Nanobody variants against the tRNA-binding domain of a methionine–tRNA ligase

The target is the tRNA-binding domain of methionine–tRNA ligase from Methanothrix thermoacetophila.

Target sequence: QFKALDLRVGTVLEAERIKGSDKLLRLIVDIGEKRQIVAGIAKMYKPEELVGRQVVVVANLEPVKIFGVESRGMLLAADINGDAVLLKPDKEVPAGCGIR

Starting nanobody, numbered sequentially rather than by an antibody scheme: EVQLVESGGGLVQPGGSLRLSCAASGFNFDDYDMSWVRQAPGKGLEWVAVIGSKGGYADYVDSVKGRFTISRDNAKKSLYLQMNSLRAEDTAVYYCARLDYEFGPPGLHAIDVRGQGTLVTVSS

Computed backbone of the complex, before any changes:
Amino acid sequence: QFKALDLRVGTVLEAERIKGSDKLLRLIVDIGEKRQIVAGIAKMYKPEELVGRQVVVVANLEPVKIFGVESRGMLLAADINGDAVLLKPDKEVPAGCGIR
Amino acid sequence: EVQLVESGGGLVQPGGSLRLSCAASGFNFDDYDMSWVRQAPGKGLEWVAVIGSKGGYADYVDSVKGRFTISRDNAKKSLYLQMNSLRAEDTAVYYCARLDYEFGPPGLHAIDVRGQGTLVTVSS
């Protein structure tokens, strides 16, 4: 059950707001390969502060195409009263590292 | 209590039009992206359309683009779906849905509240 998730460390390469949305960001994340991810974190994070940051990605979700943008993963976050605070490794690691 | 109540469904001939309405209560409607989803008889849920919380952004599943228009009136706490050029394959129960991206990625996974549905039947 626990091993059913494919969790990877990713490094954010690009981040931008989705036009017309006050909630969604489009990210390009390096997890050993480039992945486009749409995440509802714009309340807590500006695009410019995310570039170069490491994150934790669920890499084995079915792709979703909506809002004209395909999302091929999900970022893990701590939930603080509906606010998402992104998880990251304690020390820098190579992009694409697995998580146990 | 959060409630979404759909209306406007009915029987219509192919090529016809219907306008669905959804009355929202019990939450700050203006703060949420909203969606229409549908379920054809014996099928799973299908995402149909989404509109941003302020109405500045909308998107549709390819099969309804150019025929359906999602809109909202935040002063009336209401969501709408104008359906034109209806086809038999549009027959479904249509649900109004509130989206919260903390529940999951955009799409069906983000639905946190859904109404009871309104039936649309497109038939000769």

All structures and binding effects described here are computed, not measured.

The first design mutates Y to E at position 32, in the binder's CDR1, and predicted affinity is essentially unchanged. Y32 has no lasting contact with the target, while E32 forms a salt bridge with target K23. However, binder D33 loses its salt bridge to that lysine and binder S53 its hydrogen bond, so gain and losses may cancel. The starting sequence remains the reference, the best design so far and the one on which the next is built.

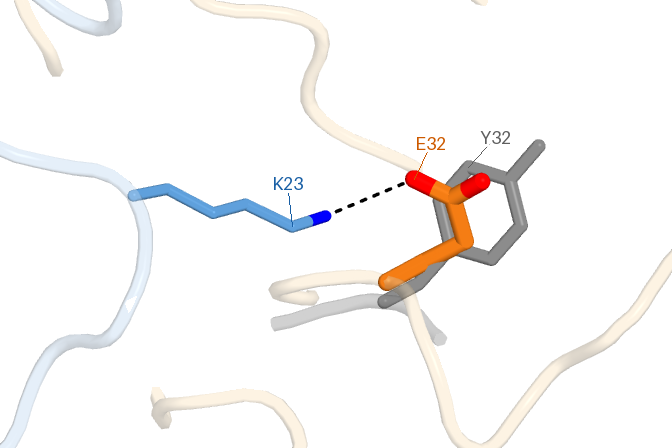
Y to E at position 32 beside target K23, with the old side chain gray, the new one orange and the target's residues blue. These views use one predicted model apiece and draw its polar contacts as dashes; only those that persist from model to model count as bonds in the text.

With Y to V at position 57, in CDR2, the modelled interface improves. The tyrosine rests on target G20 and F67, the valine on K19 and G20. Binder D33 trades its salt bridge with target K23 for a hydrogen bond to S21, binder Y101 reaches target I66, and binder P106 exchanges target L24 for V64. The smaller side chain may let the loops settle differently. This design becomes the reference.

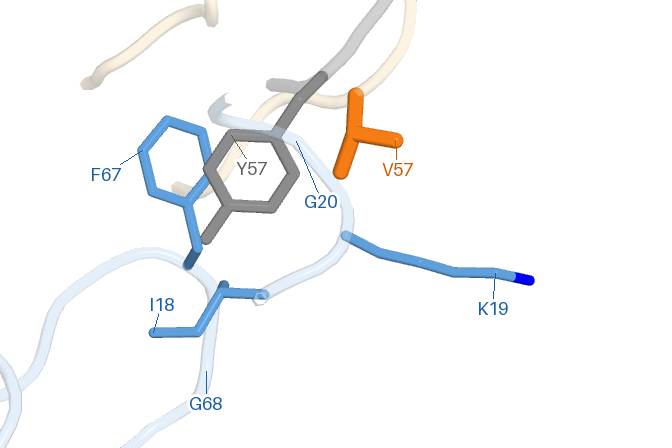
Y to V at position 57, with target K19, G20 and F67.

Mutating Y to I at position 101, in CDR3, makes predicted affinity fall sharply. In the reference, Y101 lies against target K23, L24, G40 and I66. The variant cannot be placed reliably on the target, so its contacts are unknown, but a short, branched side chain probably cannot cover the same surface as the ring.

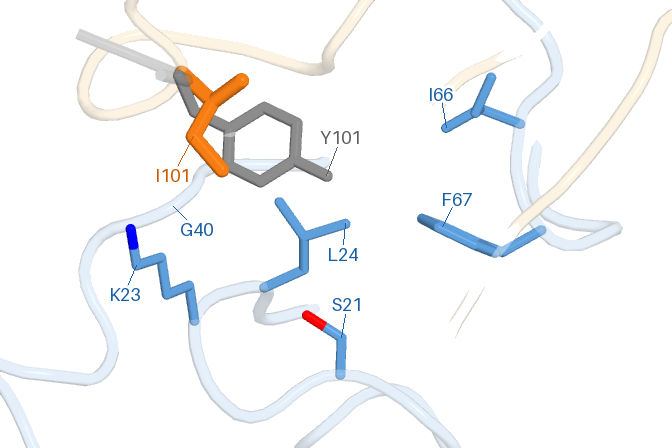
Y to I at position 101, with target K23, L24, G40 and I66.

A design with S to Y at position 53, in CDR2, is far less likely to bind, by the model. The serine only grazes target D22 and K23, and the tyrosine variant yields no dependable complex. There may be too little room beside this target loop for a large ring.

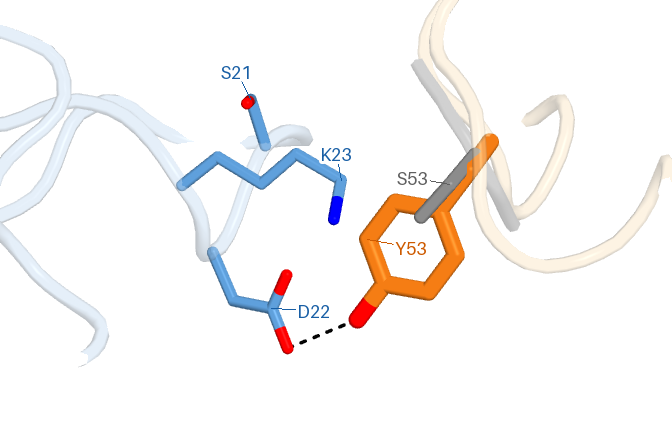
S to Y at position 53, near target S21, D22 and K23.

On mutation of Y to A at position 101, the modelled interface deteriorates severely. No trustworthy binding arrangement emerges. A methyl group presumably leaves empty most of the space that tyrosine fills between target K23, L24 and I66.

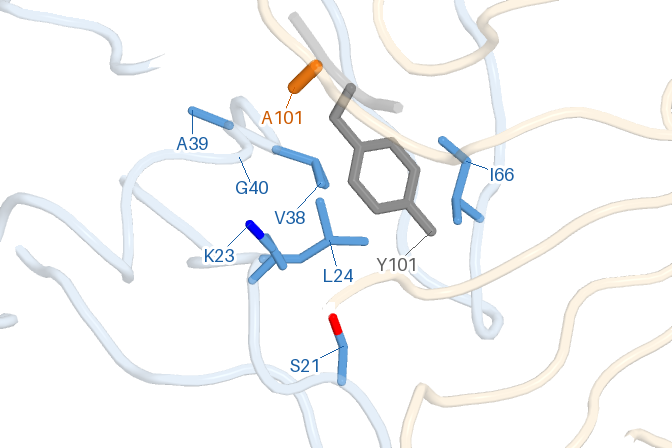
Y to A at position 101, with target K23, L24, V38 and I66.

Next comes I to W at position 51, in CDR2, and predicted affinity falls. Either residue merely brushes target F67. Elsewhere, binder K54 gains contact with target D22 and binder E102 hydrogen-bonds to the backbone of target D83, while binder V57 leaves target K19. These shifts do not clearly explain the result, and I51 is kept.

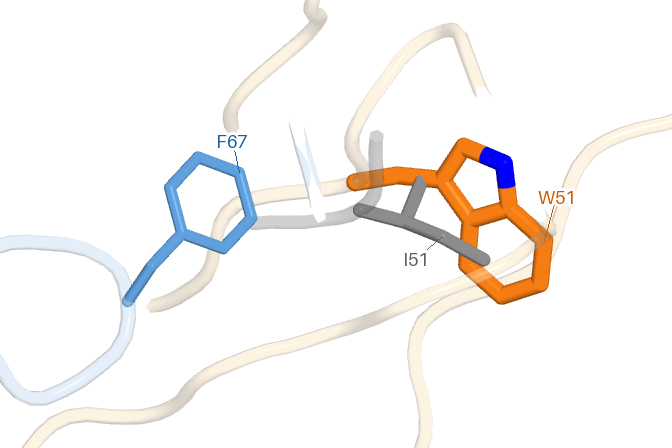
I to W at position 51, next to target F67.

Changing Y to R at position 101 leaves the nanobody much less likely to bind, by the model. Its position on the target becomes uncertain. Arginine is long enough to span the site, but a flexible, positive side chain is plausibly a poor substitute for a ring beside target K23 and the hydrophobic L24 and I66.

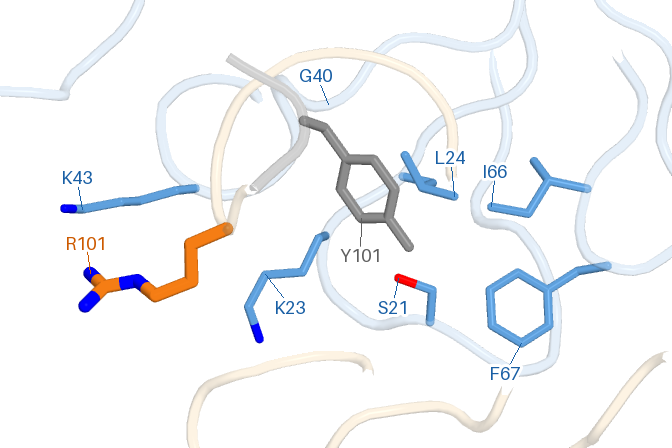
Y to R at position 101, overlaid on the reference pose, with target K23, L24 and I66.

For Y to L at position 101, predicted affinity falls steeply. The model finds no convincing placement for this variant. Together with the isoleucine result, this suggests that hydrophobicity alone cannot replace the tyrosine's fit against target K23, L24, G40 and I66.

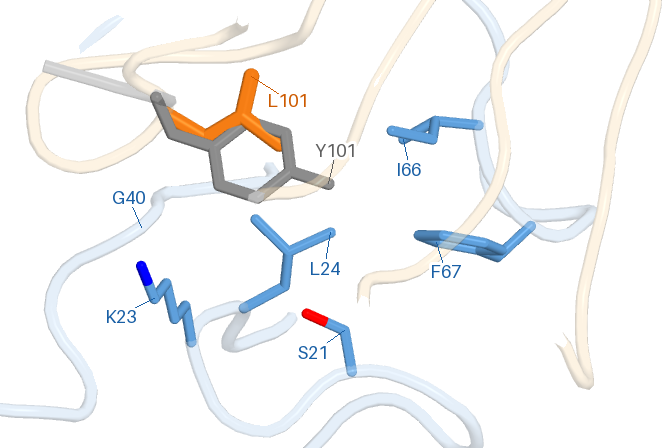
Y to L at position 101, among target K23, L24, G40 and I66.

One design pairs V to M at position 50 with V to Q at position 57, and the modelled interface deteriorates greatly. In the reference, these CDR2 valines meet target I66 and F67, and target K19 and G20, respectively. The variant has no reliable bound structure. Longer, more flexible side chains may fit badly here, though the effects of the two mutations cannot be separated.

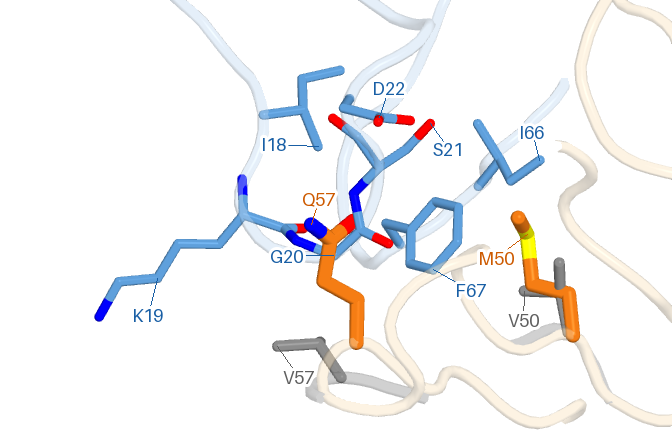
V to M at position 50 and V to Q at position 57, overlaid on the reference pose, with target K19, G20, I66 and F67.

With S to K at position 53, the design is less likely to bind, by the model. Where serine lightly touches target D22 and K23, lysine forms a salt bridge with D22, and binder D33 no longer sits close to that like charge. Both changes look favorable, so, as with tyrosine here, the cost may lie in accommodating a larger side chain.

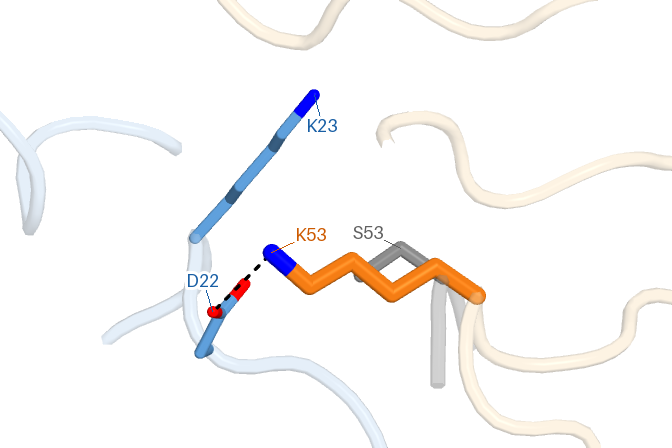
S to K at position 53, beside target D22 and K23.

Mutating G to F at position 104, in CDR3, raises predicted affinity. Like the glycine, F104 only skims target M74. Binder V57 moves from target K19 to F67, binder F103 gains target G82, binder Y101 loses target G40, and binder E102 is no longer near the like charge of target D79. The benefit may be indirect, with the loop reshaped or stiffened once its glycine is replaced. This design, carrying V57 and F104, is the new reference.

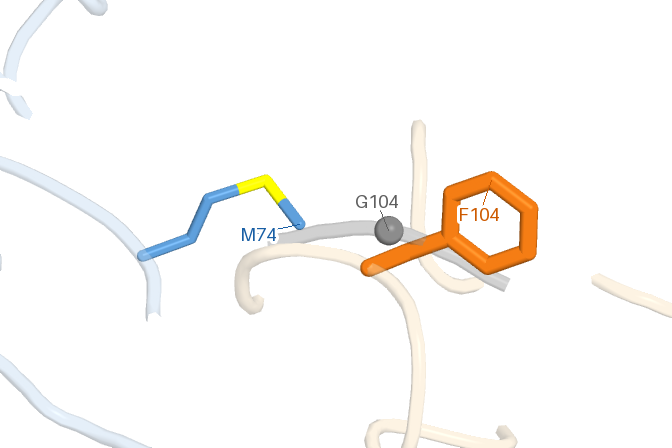
G to F at position 104, with target M74.

When D to E at position 33 is combined with S to A at position 53, predicted affinity falls a long way. E33 keeps the hydrogen bond to target S21, lies against S21 and F67, and bonds to the backbone of D22. Alanine, however, lacks the hydroxyl with which S53 hydrogen-bonds to target D22 and K23 in the current reference, and binder Y101 also loses K23. A looser hold on that lysine may outweigh the gains, but neither mutation is tested alone.

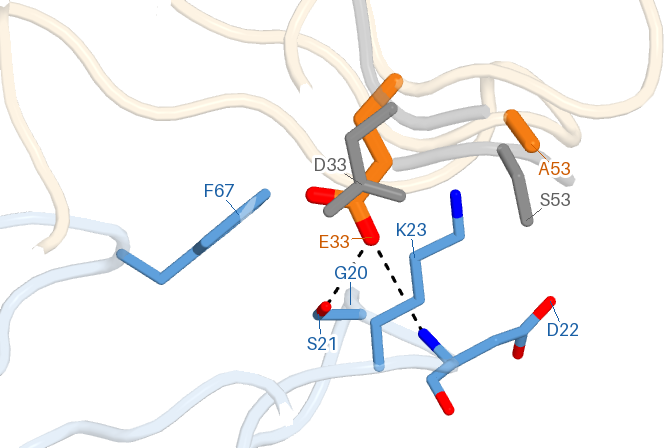
D to E at position 33 and S to A at position 53, with target S21, D22, K23 and F67.

After Y to F at position 101, the modelled interface deteriorates. F101 retains target L24 and I66 and adds a backbone-to-backbone hydrogen bond with G40, but it leaves K23. The hydrogen bonds from binder D33 to target S21 and from binder S53 to target K23 also disappear. The ring seems sufficient to preserve a bound pose, while the hydroxyl may help organize the polar contacts nearby.

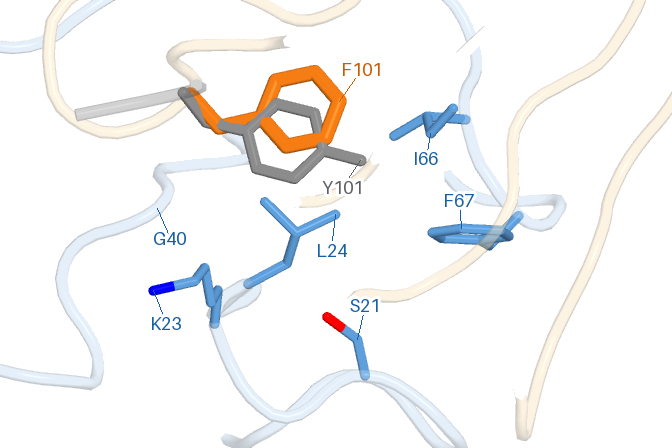
Y to F at position 101, with target S21, K23, L24, G40 and I66.

The mutation Y to W at position 101 makes binding far less likely, by the model. Like phenylalanine, tryptophan keeps target L24 and I66 and bonds to the G40 backbone, while both it and binder S53 lose target K23. New contacts from binder W47 to target I66 and from binder P106 to target S71 do not compensate. The larger ring probably distorts the fit.

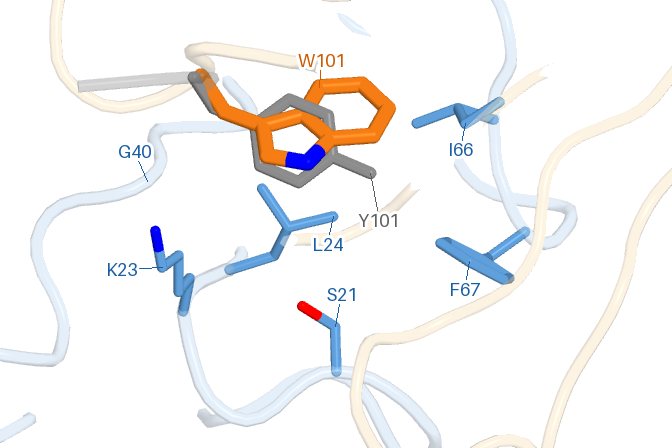
Y to W at position 101, with target K23, L24, G40 and I66.

Changing E to D at position 102, in CDR3, lowers predicted affinity. E102 sits near the like charge of target D83, whereas D102 makes only glancing contact with target G40, G82 and A84. Binder K54 gains a salt bridge with target D22, but binder D33 and S53 lose their hydrogen bonds to target S21 and K23. Those losses may account for the decline.

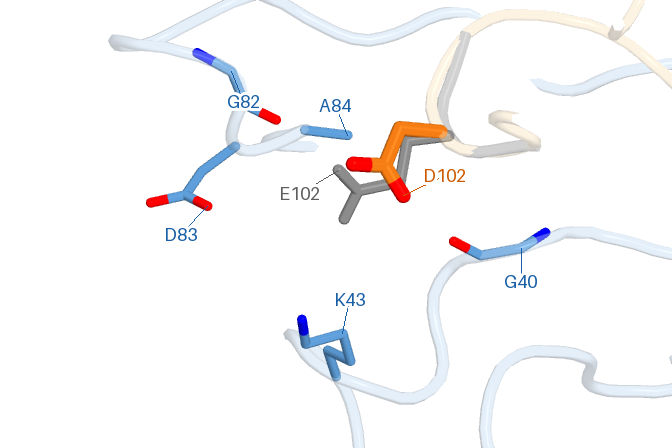
E to D at position 102, near target G40, G82, D83 and A84.

With E to R at position 102 and H to R at position 109, both in CDR3, the modelled interface improves. R102 lies against target G82 and hydrogen-bonds to its backbone, replacing an acid that sat near target D83. H109 has no stable contact, and R109 just reaches target L61. The contacts point to position 102 as the likelier contributor, but no design isolates either mutation. Both enter the reference.

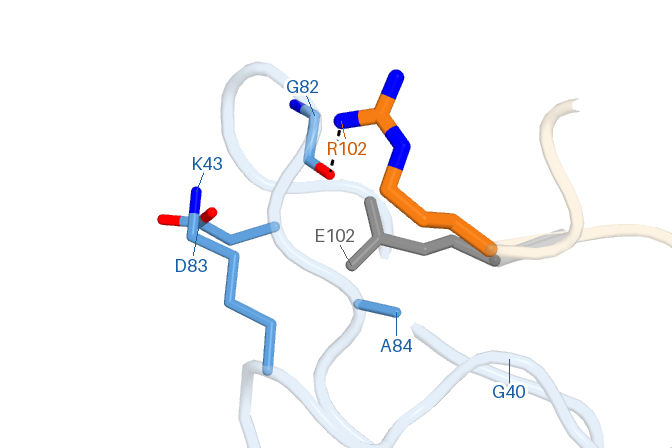
E to R at position 102, near target G82, D83 and A84.

This last design is the best overall and is far more likely to bind than the start, by the model. It carries Y to V at position 57, E to R at position 102, G to F at position 104 and H to R at position 109, and its interface is predicted with confidence.

Final sequence: EVQLVESGGGLVQPGGSLRLSCAASGFNFDDYDMSWVRQAPGKGLEWVAVIGSKGGVADYVDSVKGRFTISRDNAKKSLYLQMNSLRAEDTAVYYCARLDYRFFPPGLRAIDVRGQGTLVTVSS

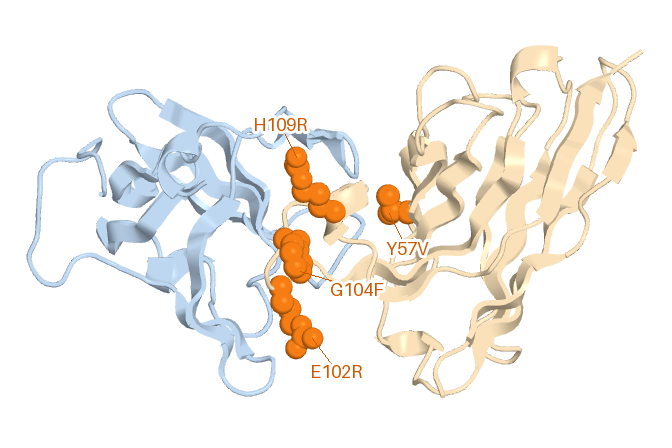
The whole final complex, with the target pale blue, the binder pale orange and the side chains that differ from the start as orange spheres.

The predictions favor a binder that covers the target's hydrophobic residues while keeping polar contacts with its S21 to K23 loop. The clearest preference is for tyrosine at binder position 101, spanning target K23, L24 and I66. Binder P105 covers target L61 and M74, P106 covers V38, V64 and I66, and F103 lies on A77, D79, G82 and A84, though these three are never varied. In CDR2, compact valines at 50 and 57 flank target F67, and binder D59 bonds to the backbone of F67 and G68. Binder D31, D33, S53 and K54 hold the polar loop, with the small serine preferred at 53. The predictions also favor phenylalanine over glycine at 104, and arginines at 102 and 109 as a pair. They argue against aliphatic, charged or other aromatic replacements at 101, bulky side chains at 53, tryptophan at 51, aspartate at 102, and the combinations of M50 with Q57 and E33 with A53.